# Shaping a minibinder against elongation factor P

The target was elongation factor P, a bacterial translation factor, here from a member of the candidate phyla. Its binding site was a patch of strands and loops, where tyrosine, leucine and methionine side chains lay among polar and acidic ones.

The target sequence, possibly a single domain: MASFTDQIKKDMYIKIDGSVYLVTDRRYKTQGRQGGLIIFGAKNIETGQLINQTVKAGTKFEEVETSYSEMQYLYVDGESAYFMNTSTYETIPVNLEMIGDYAQYLKEGDKYLVMFYEGKPVNLRKNSTVELKVVESVDAVKGDTANSATKIVTTETGYKVKVPLFIKQGDVLVINTETGEYSGRA

The starting binder, 63 residues in three helices: MEEAIRELKELLEEVAALLGINVKELFEKIERELQSGSLTPKKLRRYFRILRIMRKAYEEKNQ

Structure prediction before any mutation:
């Protein structure tokens, strides 16, 4: 099947000059009679190098074949997060550089979709929201709390987040994973 | 602490018997930290949690 540049979008894996990149952002620019341009950023999955590309809409590009496998998160060691295959019990590393800030939301023992390319684990499928339980609520005793409508709490993964004052220990928070911000109570 | 370390060793041996070579890297890491004396109470609780997760996964598959 032919793939065309109009189809490039965020979170797609594409091949450029023999290297695989994760598309990080994308926009379209109209040029009147000349058609459109696809302007996108991408991250090299092996090196972490960021690039920007401009291509004409409606031309061919090479899309990468990937697969996902559900695995259980165990721990972080060095530059990797380790996941266990629940059928074989084999553990595999996923590079923290590709996982990025999302690693702060990983709960030990929870299952995640690990992405593979050519038999190698390269990233996780990232959800737009996650649910994290509050394990410590620190009162805003440092300064005048009358001037603050929010406080900082610690969640079950150690991630600290700013929340409304009514949030209590034991509450389950919905967190926007792109901003890291509180989105609601579950 | 000495009792908790004994319990960890017992759980480690159980999980190793169930899962075998598939957990070798984790077992070697835990052994090194035991030998070096770098095993903090926080790390100890983390290892218990990890080993219990592994045991539960095995038990659920083989029940």
């Amino acid at each position: 099947m032919a793939s065309f540049t109009d189809q490039i979008k965020k979170d797609m894996y594409i091949k450029i000059d023999g290297s695989v990149y994760l598309v990080t952002d994308r926009r379209y620019k109209t040029q009147g009679r000349q058609g459109g341009l696809i302007i996108f950023g991408a991250k090299n999955i092996e090196t972490g190098q960021l690039i920007n590309q401009t291509v004409k809409a409606g031309t061919k590009f090479e899309e990468v074949e990937t697969s996902y496998s559900e695995m259980q998160y165990l721990y972080v060691d060095g530059e990797s997060a380790y996941f266990m295959n629940t059928s074989t019990y084999e553990t595999i590393p996923v590079n923290l550089e590709m996982i990025g800030d999302y690693a702060q939301y990983l709960k030990e023992g929870d299952k995640y979709l690990v992405m593979f390319y050519e038999g190698k684990p390269v990233n996780l499928r990232k959800n737009s929201t996650v649910e994290l339980k509050v394990v410590e609520s620190v009162d805003a005793v440092k300064g005048d709390t009358a001037n603050s409508a929010t406080k900082i709490v610690t969640t079950e993964t150690g991630y600290k987040v700013k929340v409304p004052l009514f949030i209590k220990q034991g509450d389950v928070l919905v967190i926007n994973t792109e901003t890291g911000e509180y989105s609601g109570r579950a | 602490m000495e009792e908790a370390i004994r319990e960890l060793k017992e759980l480690l041996e159980e999980v190793a018997a169930l899962l075998g070579i598939n957990v070798k890297e984790l077992f070697e890491k835990i052994e090194r930290e035991l030998q070096s004396g770098s095993l903090t109470p926080k790390k100890l609780r983390r290892y218990f949690r990890i080993l219990r997760i592994m045991r539960k996964a095995y038990e659920e598959k083989n029940q």

All structures and binding effects described here were computed, not measured in a laboratory.

The binder's third helix made most of the contacts, reaching target Leu74, Tyr75, Met84, Tyr89 and Glu108. Below, residues numbered 72 or higher always belong to the target, and the rest to the binder. Each variant was made from, and compared with, the best design so far, called the working design.

## The third helix and its neighbours

The first change, I50A, shortened a binder isoleucine that rested against target Tyr75. Predicted affinity went up, and the variant became the working design. Ala50 still touched Tyr75, binder Tyr47 joined it there, and Lys43 formed a salt bridge with target Asp77. The smaller side chain probably let the helix settle better, even though binder Glu33 came near the like-charged Asp77.

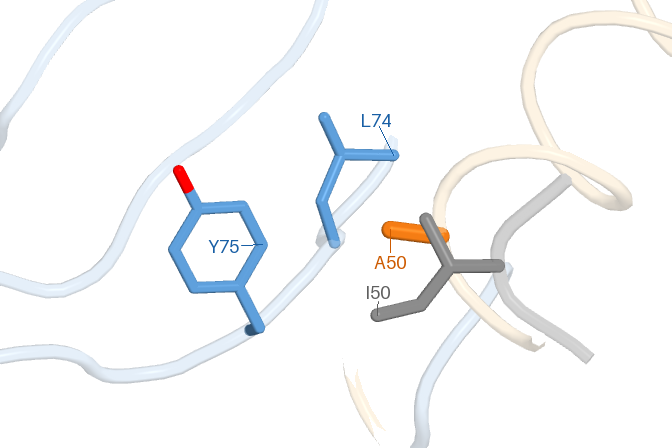
I50A is shown by target Leu74 and Tyr75, with the old side chain gray, the new one orange and target residues blue. Here and below, any dashes link polar atoms that lie close in one sampled model; the text follows the consensus of the predictions, so the two can differ.

L19M + N22M + M54E + A57T altered all three helices. Leu19 had touched target Tyr89, Asn22 had hydrogen-bonded to the Thr88 backbone, Met54 had covered Leu74 and Met84, and Ala57 had grazed Gln72, Met84 and Tyr89. The set was predicted to render the binder less potent and was dropped. No reliable bound arrangement emerged. Placing glutamate against a hydrophobic patch was a plausible cause, but it was not tested alone.

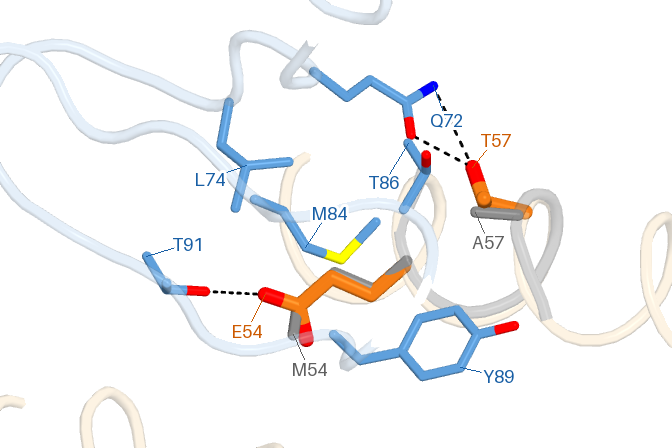
M54E + A57T is shown among target Gln72, Leu74, Met84 and Tyr89.

In L19M + L26V + E33N + I53M, the two leucines had touched target Tyr89 and Tyr75 respectively, Glu33 had sat near Asp77, and Ile53 had lain against Leu74, Glu108 and Gly109. Introducing these changes lowered predicted binding, so none was kept. Asn33 replaced the repulsion with a hydrogen bond and Val26 gained neighbours, but Met53 lost Glu108. These mixed contacts did not explain the result.

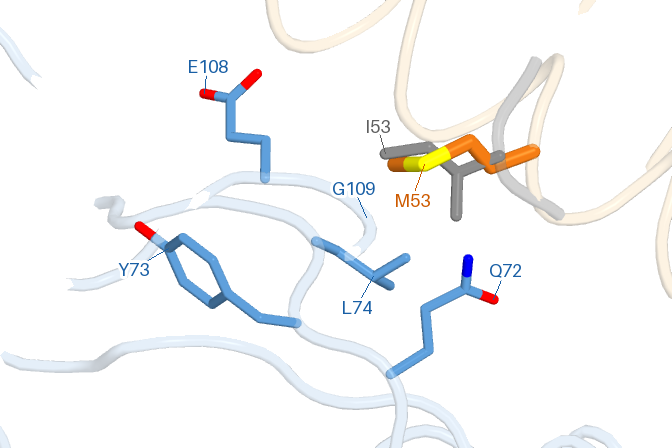
I53M is shown beside target Leu74, Glu108 and Gly109.

## Polar contacts around the hydrophobic patch

A57T, now on its own, enlarged the alanine that only brushed target Gln72, Met84 and Tyr89. The prediction flagged a possible affinity gain, and the change was carried forward. Thr57 hydrogen-bonded to Gln72 and nestled against Met84 and Thr86. With both a hydroxyl and a methyl group, threonine seemed to suit this half-polar spot. Its companions in the earlier set had evidently masked the benefit.

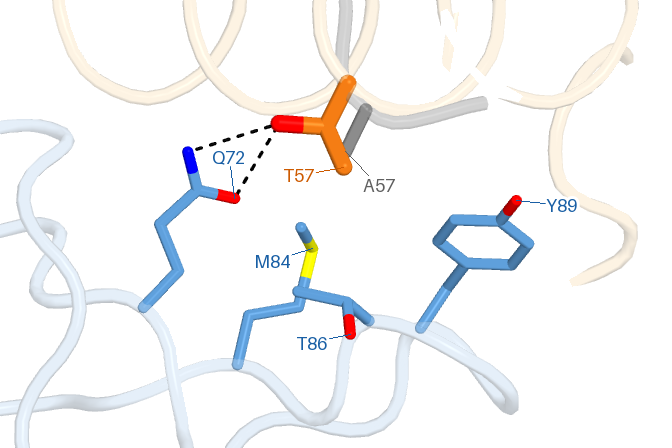
A57T is shown with target Gln72, Met84, Thr86 and Tyr89.

R49H replaced the binder arginine that formed a salt bridge with target Glu108. The computed consequence was weakened binding, and Arg49 stayed. His49 still touched Glu108, but the salt bridge was gone. Histidine is shorter and mostly uncharged at neutral pH, which likely made it a poorer partner for a carboxylate.

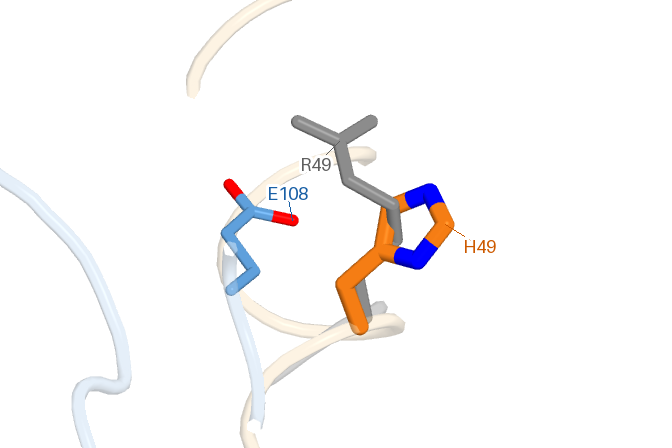
R49H is shown next to target Glu108.

N22P + K61N changed Asn22, by then without a stable target contact, and Lys61, which hydrogen-bonded to the backbone of target Thr86. Under this pair, modelled affinity moved upward, and both changes entered the working design. Asn61 kept the backbone bond and added one to Tyr89, while Pro22 made no lasting contact at this stage. An amide can both donate and accept hydrogen bonds, which may have helped, though proline could also have contributed by stiffening the backbone.

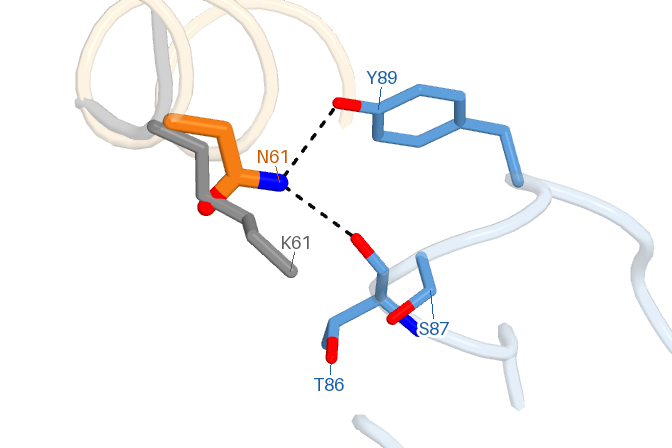
K61N is shown with target Thr86, Ser87 and Tyr89.

## On and off the binding face

A50L + N61L put leucines in place of Ala50, then against target Leu74, and Asn61, bonded to Thr86 and Tyr89. Predicted affinity went down sharply, and the pair was discarded. The binder could no longer be placed with confidence. Leucine might have crowded position 50, and its side chain could not hydrogen-bond at 61, but the two effects could not be separated.

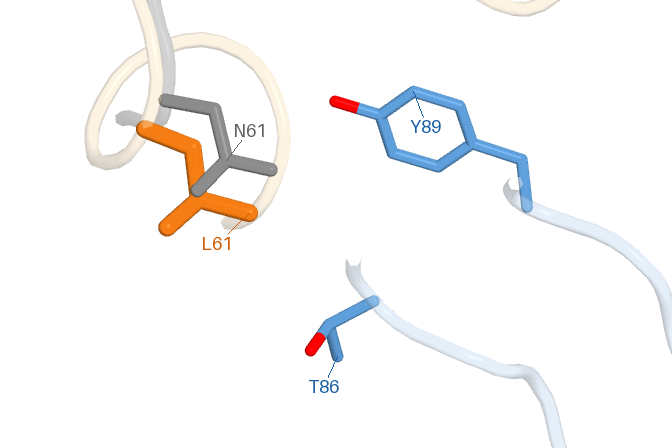
N61L is shown beside target Thr86 and Tyr89.

I5E placed a charge in the first helix, where the isoleucine had no persistent contact with the target. It was predicted to leave the binder about as potent as the working design and was not adopted. Glu5 made no stable contact either, consistent with a position outside the interface.

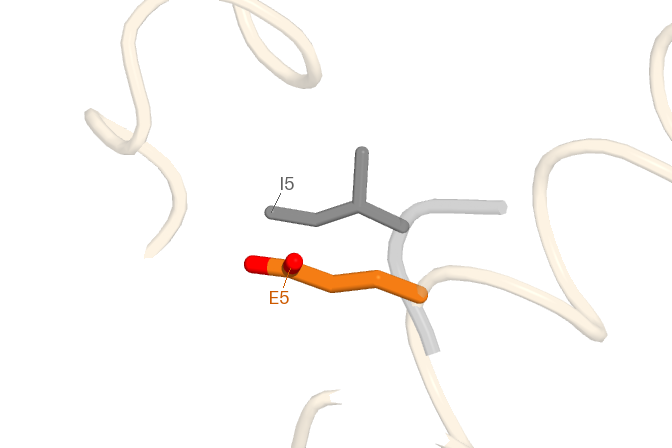
I5E is shown with no target residue near enough to draw.

A50Y + N61D again changed the alanine on target Leu74 and the asparagine bonded to Thr86 and Tyr89. Introducing them greatly lowered computed binding, and the working design stood. There was no trustworthy complex to inspect. A bulky ring at 50, a negative charge at 61, or both may have been responsible.

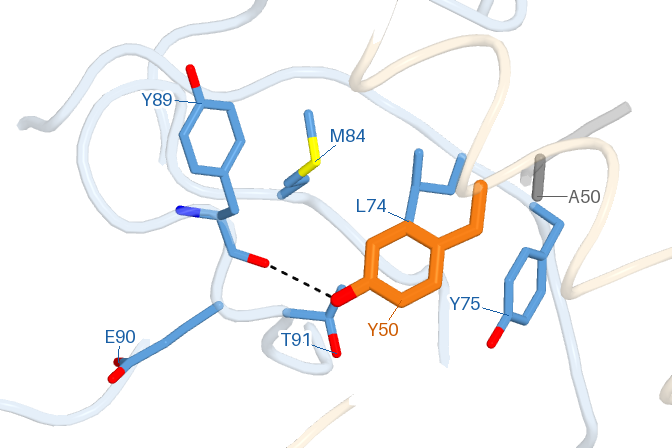
A50Y is shown among target Leu74, Tyr75, Met84 and Tyr89.

L19K exchanged the first-helix leucine that leaned on target Tyr89. The prediction flagged a possible affinity loss, so Leu19 remained. Lys19 found no steady partner on the target. Its charged tip probably preferred water, giving up a hydrophobic contact with the ring.

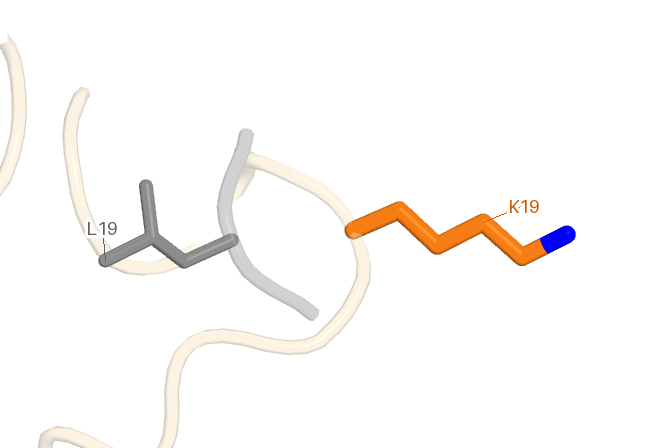
L19K is shown with the old binder laid onto the new pose and no target residue close enough to draw.

I53V + N61D altered Ile53, which spanned target Gln72, Leu74, Glu108 and Gly109, along with Asn61, the partner of Thr86 and Tyr89. The predicted consequence was much weaker binding, and neither change was kept. Val53 no longer reached Glu108, and Asp61 held Tyr89 but lost the Thr86 backbone. Valine's shorter reach and aspartate's lack of a side-chain hydrogen-bond donor could each have contributed.

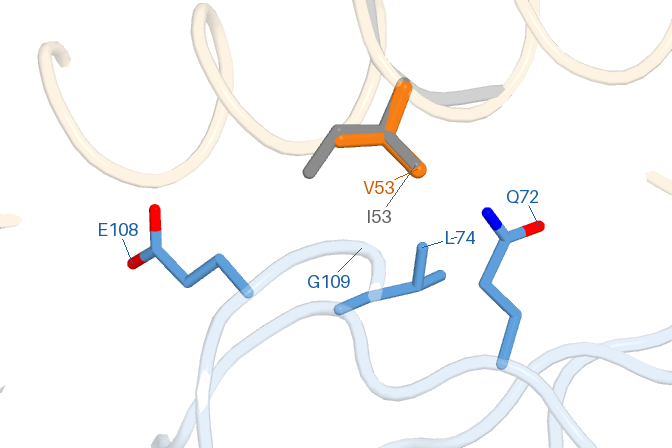
I53V is shown with target Gln72, Leu74, Glu108 and Gly109.

## Over target Tyr89 and Met84

Y58I replaced the binder tyrosine lying against target Tyr89. Under this change, predicted affinity moved downward, and Tyr58 was retained. Ile58 still met Tyr89, but elsewhere Met54 lost Leu74 and Lys43 lost its salt bridge to Asp77. A branched side chain may have seated the helix less well than a flat ring.

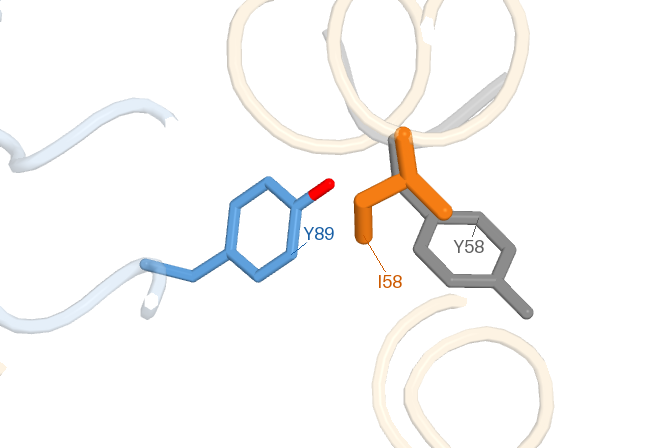
Y58I is shown against target Tyr89.

M54Y put a ring where methionine covered target Leu74 and Met84. Predicted affinity went down, and the variant was set aside. Tyr54 kept both contacts and added a hydrogen bond to Thr91, but binder Lys43, Tyr47 and Ile53 lost their contacts with Asp77, Tyr75 and Gln72 respectively. The larger side chain probably shifted the helix, costing more than the new bond returned.

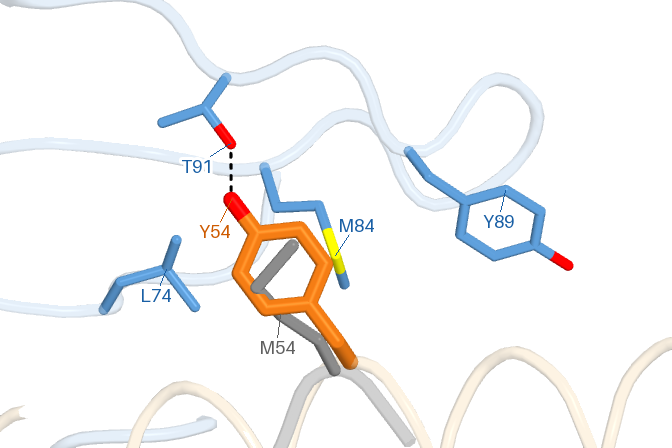
M54Y is shown with target Leu74, Met84, Tyr89 and Thr91.

## Toward the edge at target Asp77

V23I + E31M + Q35K + R46K changed three second-helix residues without stable target contacts, plus Arg46, which touched target Tyr75 and hydrogen-bonded to the Val76 backbone. The set was predicted to render the binder more potent, and all four changes were carried forward. Lys46 kept both interactions and added a salt bridge to Asp77, while the other three stayed out of contact. That bridge was a plausible reason, though the more positive overall charge from E31M and Q35K may also have suited this acidic site.

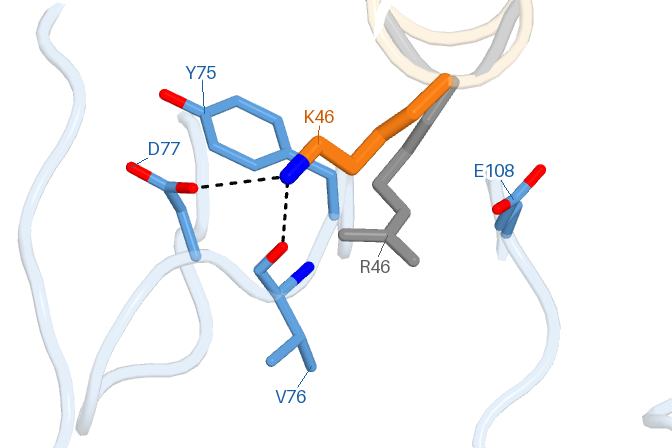
R46K is shown with target Tyr75, Val76, Asp77 and Glu108.

K42A trimmed a third-helix lysine that had no regular partner on the target. Introducing it left predicted binding essentially intact, and the working design kept Lys42. Ala42 had no partner either, suggesting that this particular charge mattered little.

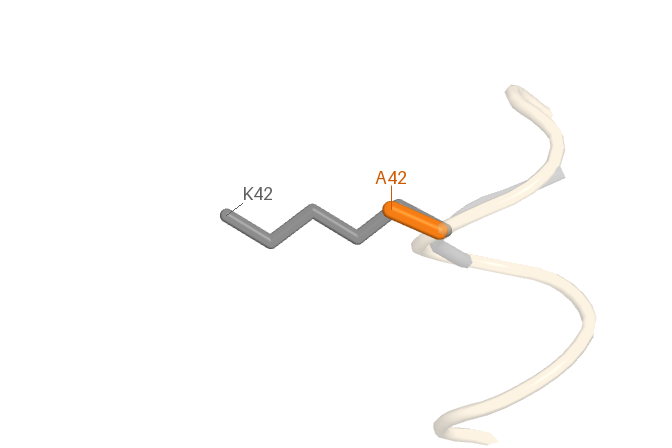
K42A is shown without target residues, none being close enough to draw.

## Around target Leu74

In L19S + K29Q + A50G + I53N, Leu19 had touched target Tyr89, Lys29 had formed a salt bridge with Asp77, Ala50 had rested on Tyr75, and Ile53 had spanned Gln72, Leu74, Glu108 and Gly109. The prediction flagged a large possible affinity loss, and the set was dropped. The binder sat differently: Ser19 lost contact, Gln29 moved to Tyr89 and Glu90, Gly50 only skimmed Leu74 and Gly109, and Asn53 hydrogen-bonded to Glu108. Removing hydrophobic contacts and a salt bridge together probably left too little to hold the earlier orientation.

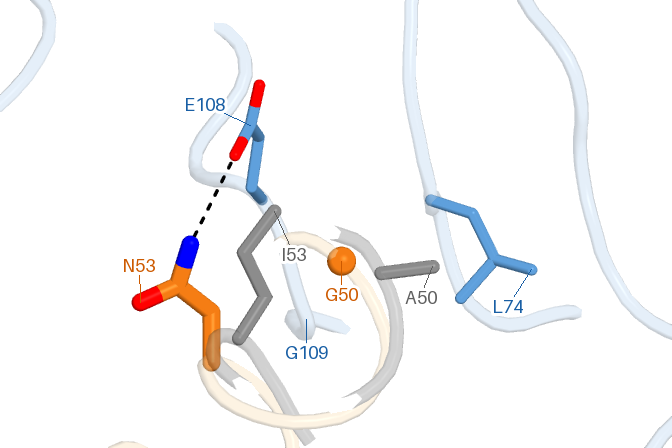
I53N + A50G is shown by target Leu74, Glu108 and Gly109, with the old binder laid onto the new pose.

M54I substituted a branched side chain for the methionine on target Leu74 and Met84. The computed consequence was roughly preserved binding, and Met54 stayed. Ile54 touched the same residues, suggesting that moderate size and hydrophobic character mattered more here than exact shape.

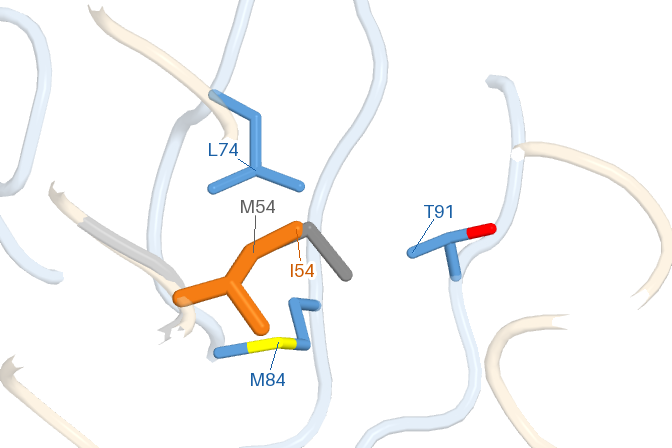
M54I is shown with target Leu74, Met84 and Thr91.

## The whole interface

The best design overall carried N22P + V23I + E31M + Q35K + R46K + I50A + A57T + K61N. It was predicted to bind far better than the starting binder, and its interface was modelled with confidence.

Its sequence: MEEAIRELKELLEEVAALLGIPIKELFEKIMRELKSGSLTPKKLRKYFRALRIMRKTYEENNQ

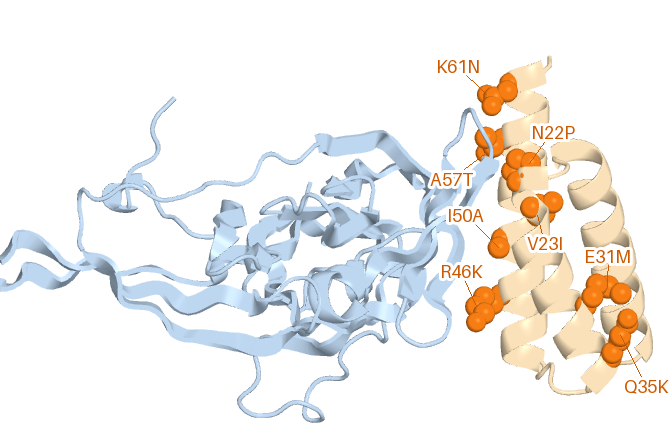
The final complex is shown with the target pale blue, the binder pale orange and the side chains that differ from the start as orange spheres.

The predictions favored a third helix fitted closely to the target's hydrophobic patch. That meant a small alanine at binder position 50 by Leu74 and Tyr75, and methionine or isoleucine at 54 over Leu74 and Met84. Ile53 reached from Gln72 to Glu108, and every variant replacing it fared worse, although each carried other changes too. Target Tyr89 was best served by hydrophobic Leu19 and aromatic Tyr58, with Pro22 also resting there in the final model.

Around that core, the predictions favored matched polar partners: Thr57 for target Gln72, Arg49 for Glu108 and, on evidence from combined changes only, Asn61 for Thr86 and Tyr89 and lysines at 29 and 46 for Asp77.

They disfavored lysine at 19, histidine at 49, tyrosine at 54 and isoleucine at 58. Less certainly, they argued against bulk at 50, acidic side chains at 54 or 61, and stripping several hydrophobic contacts at once.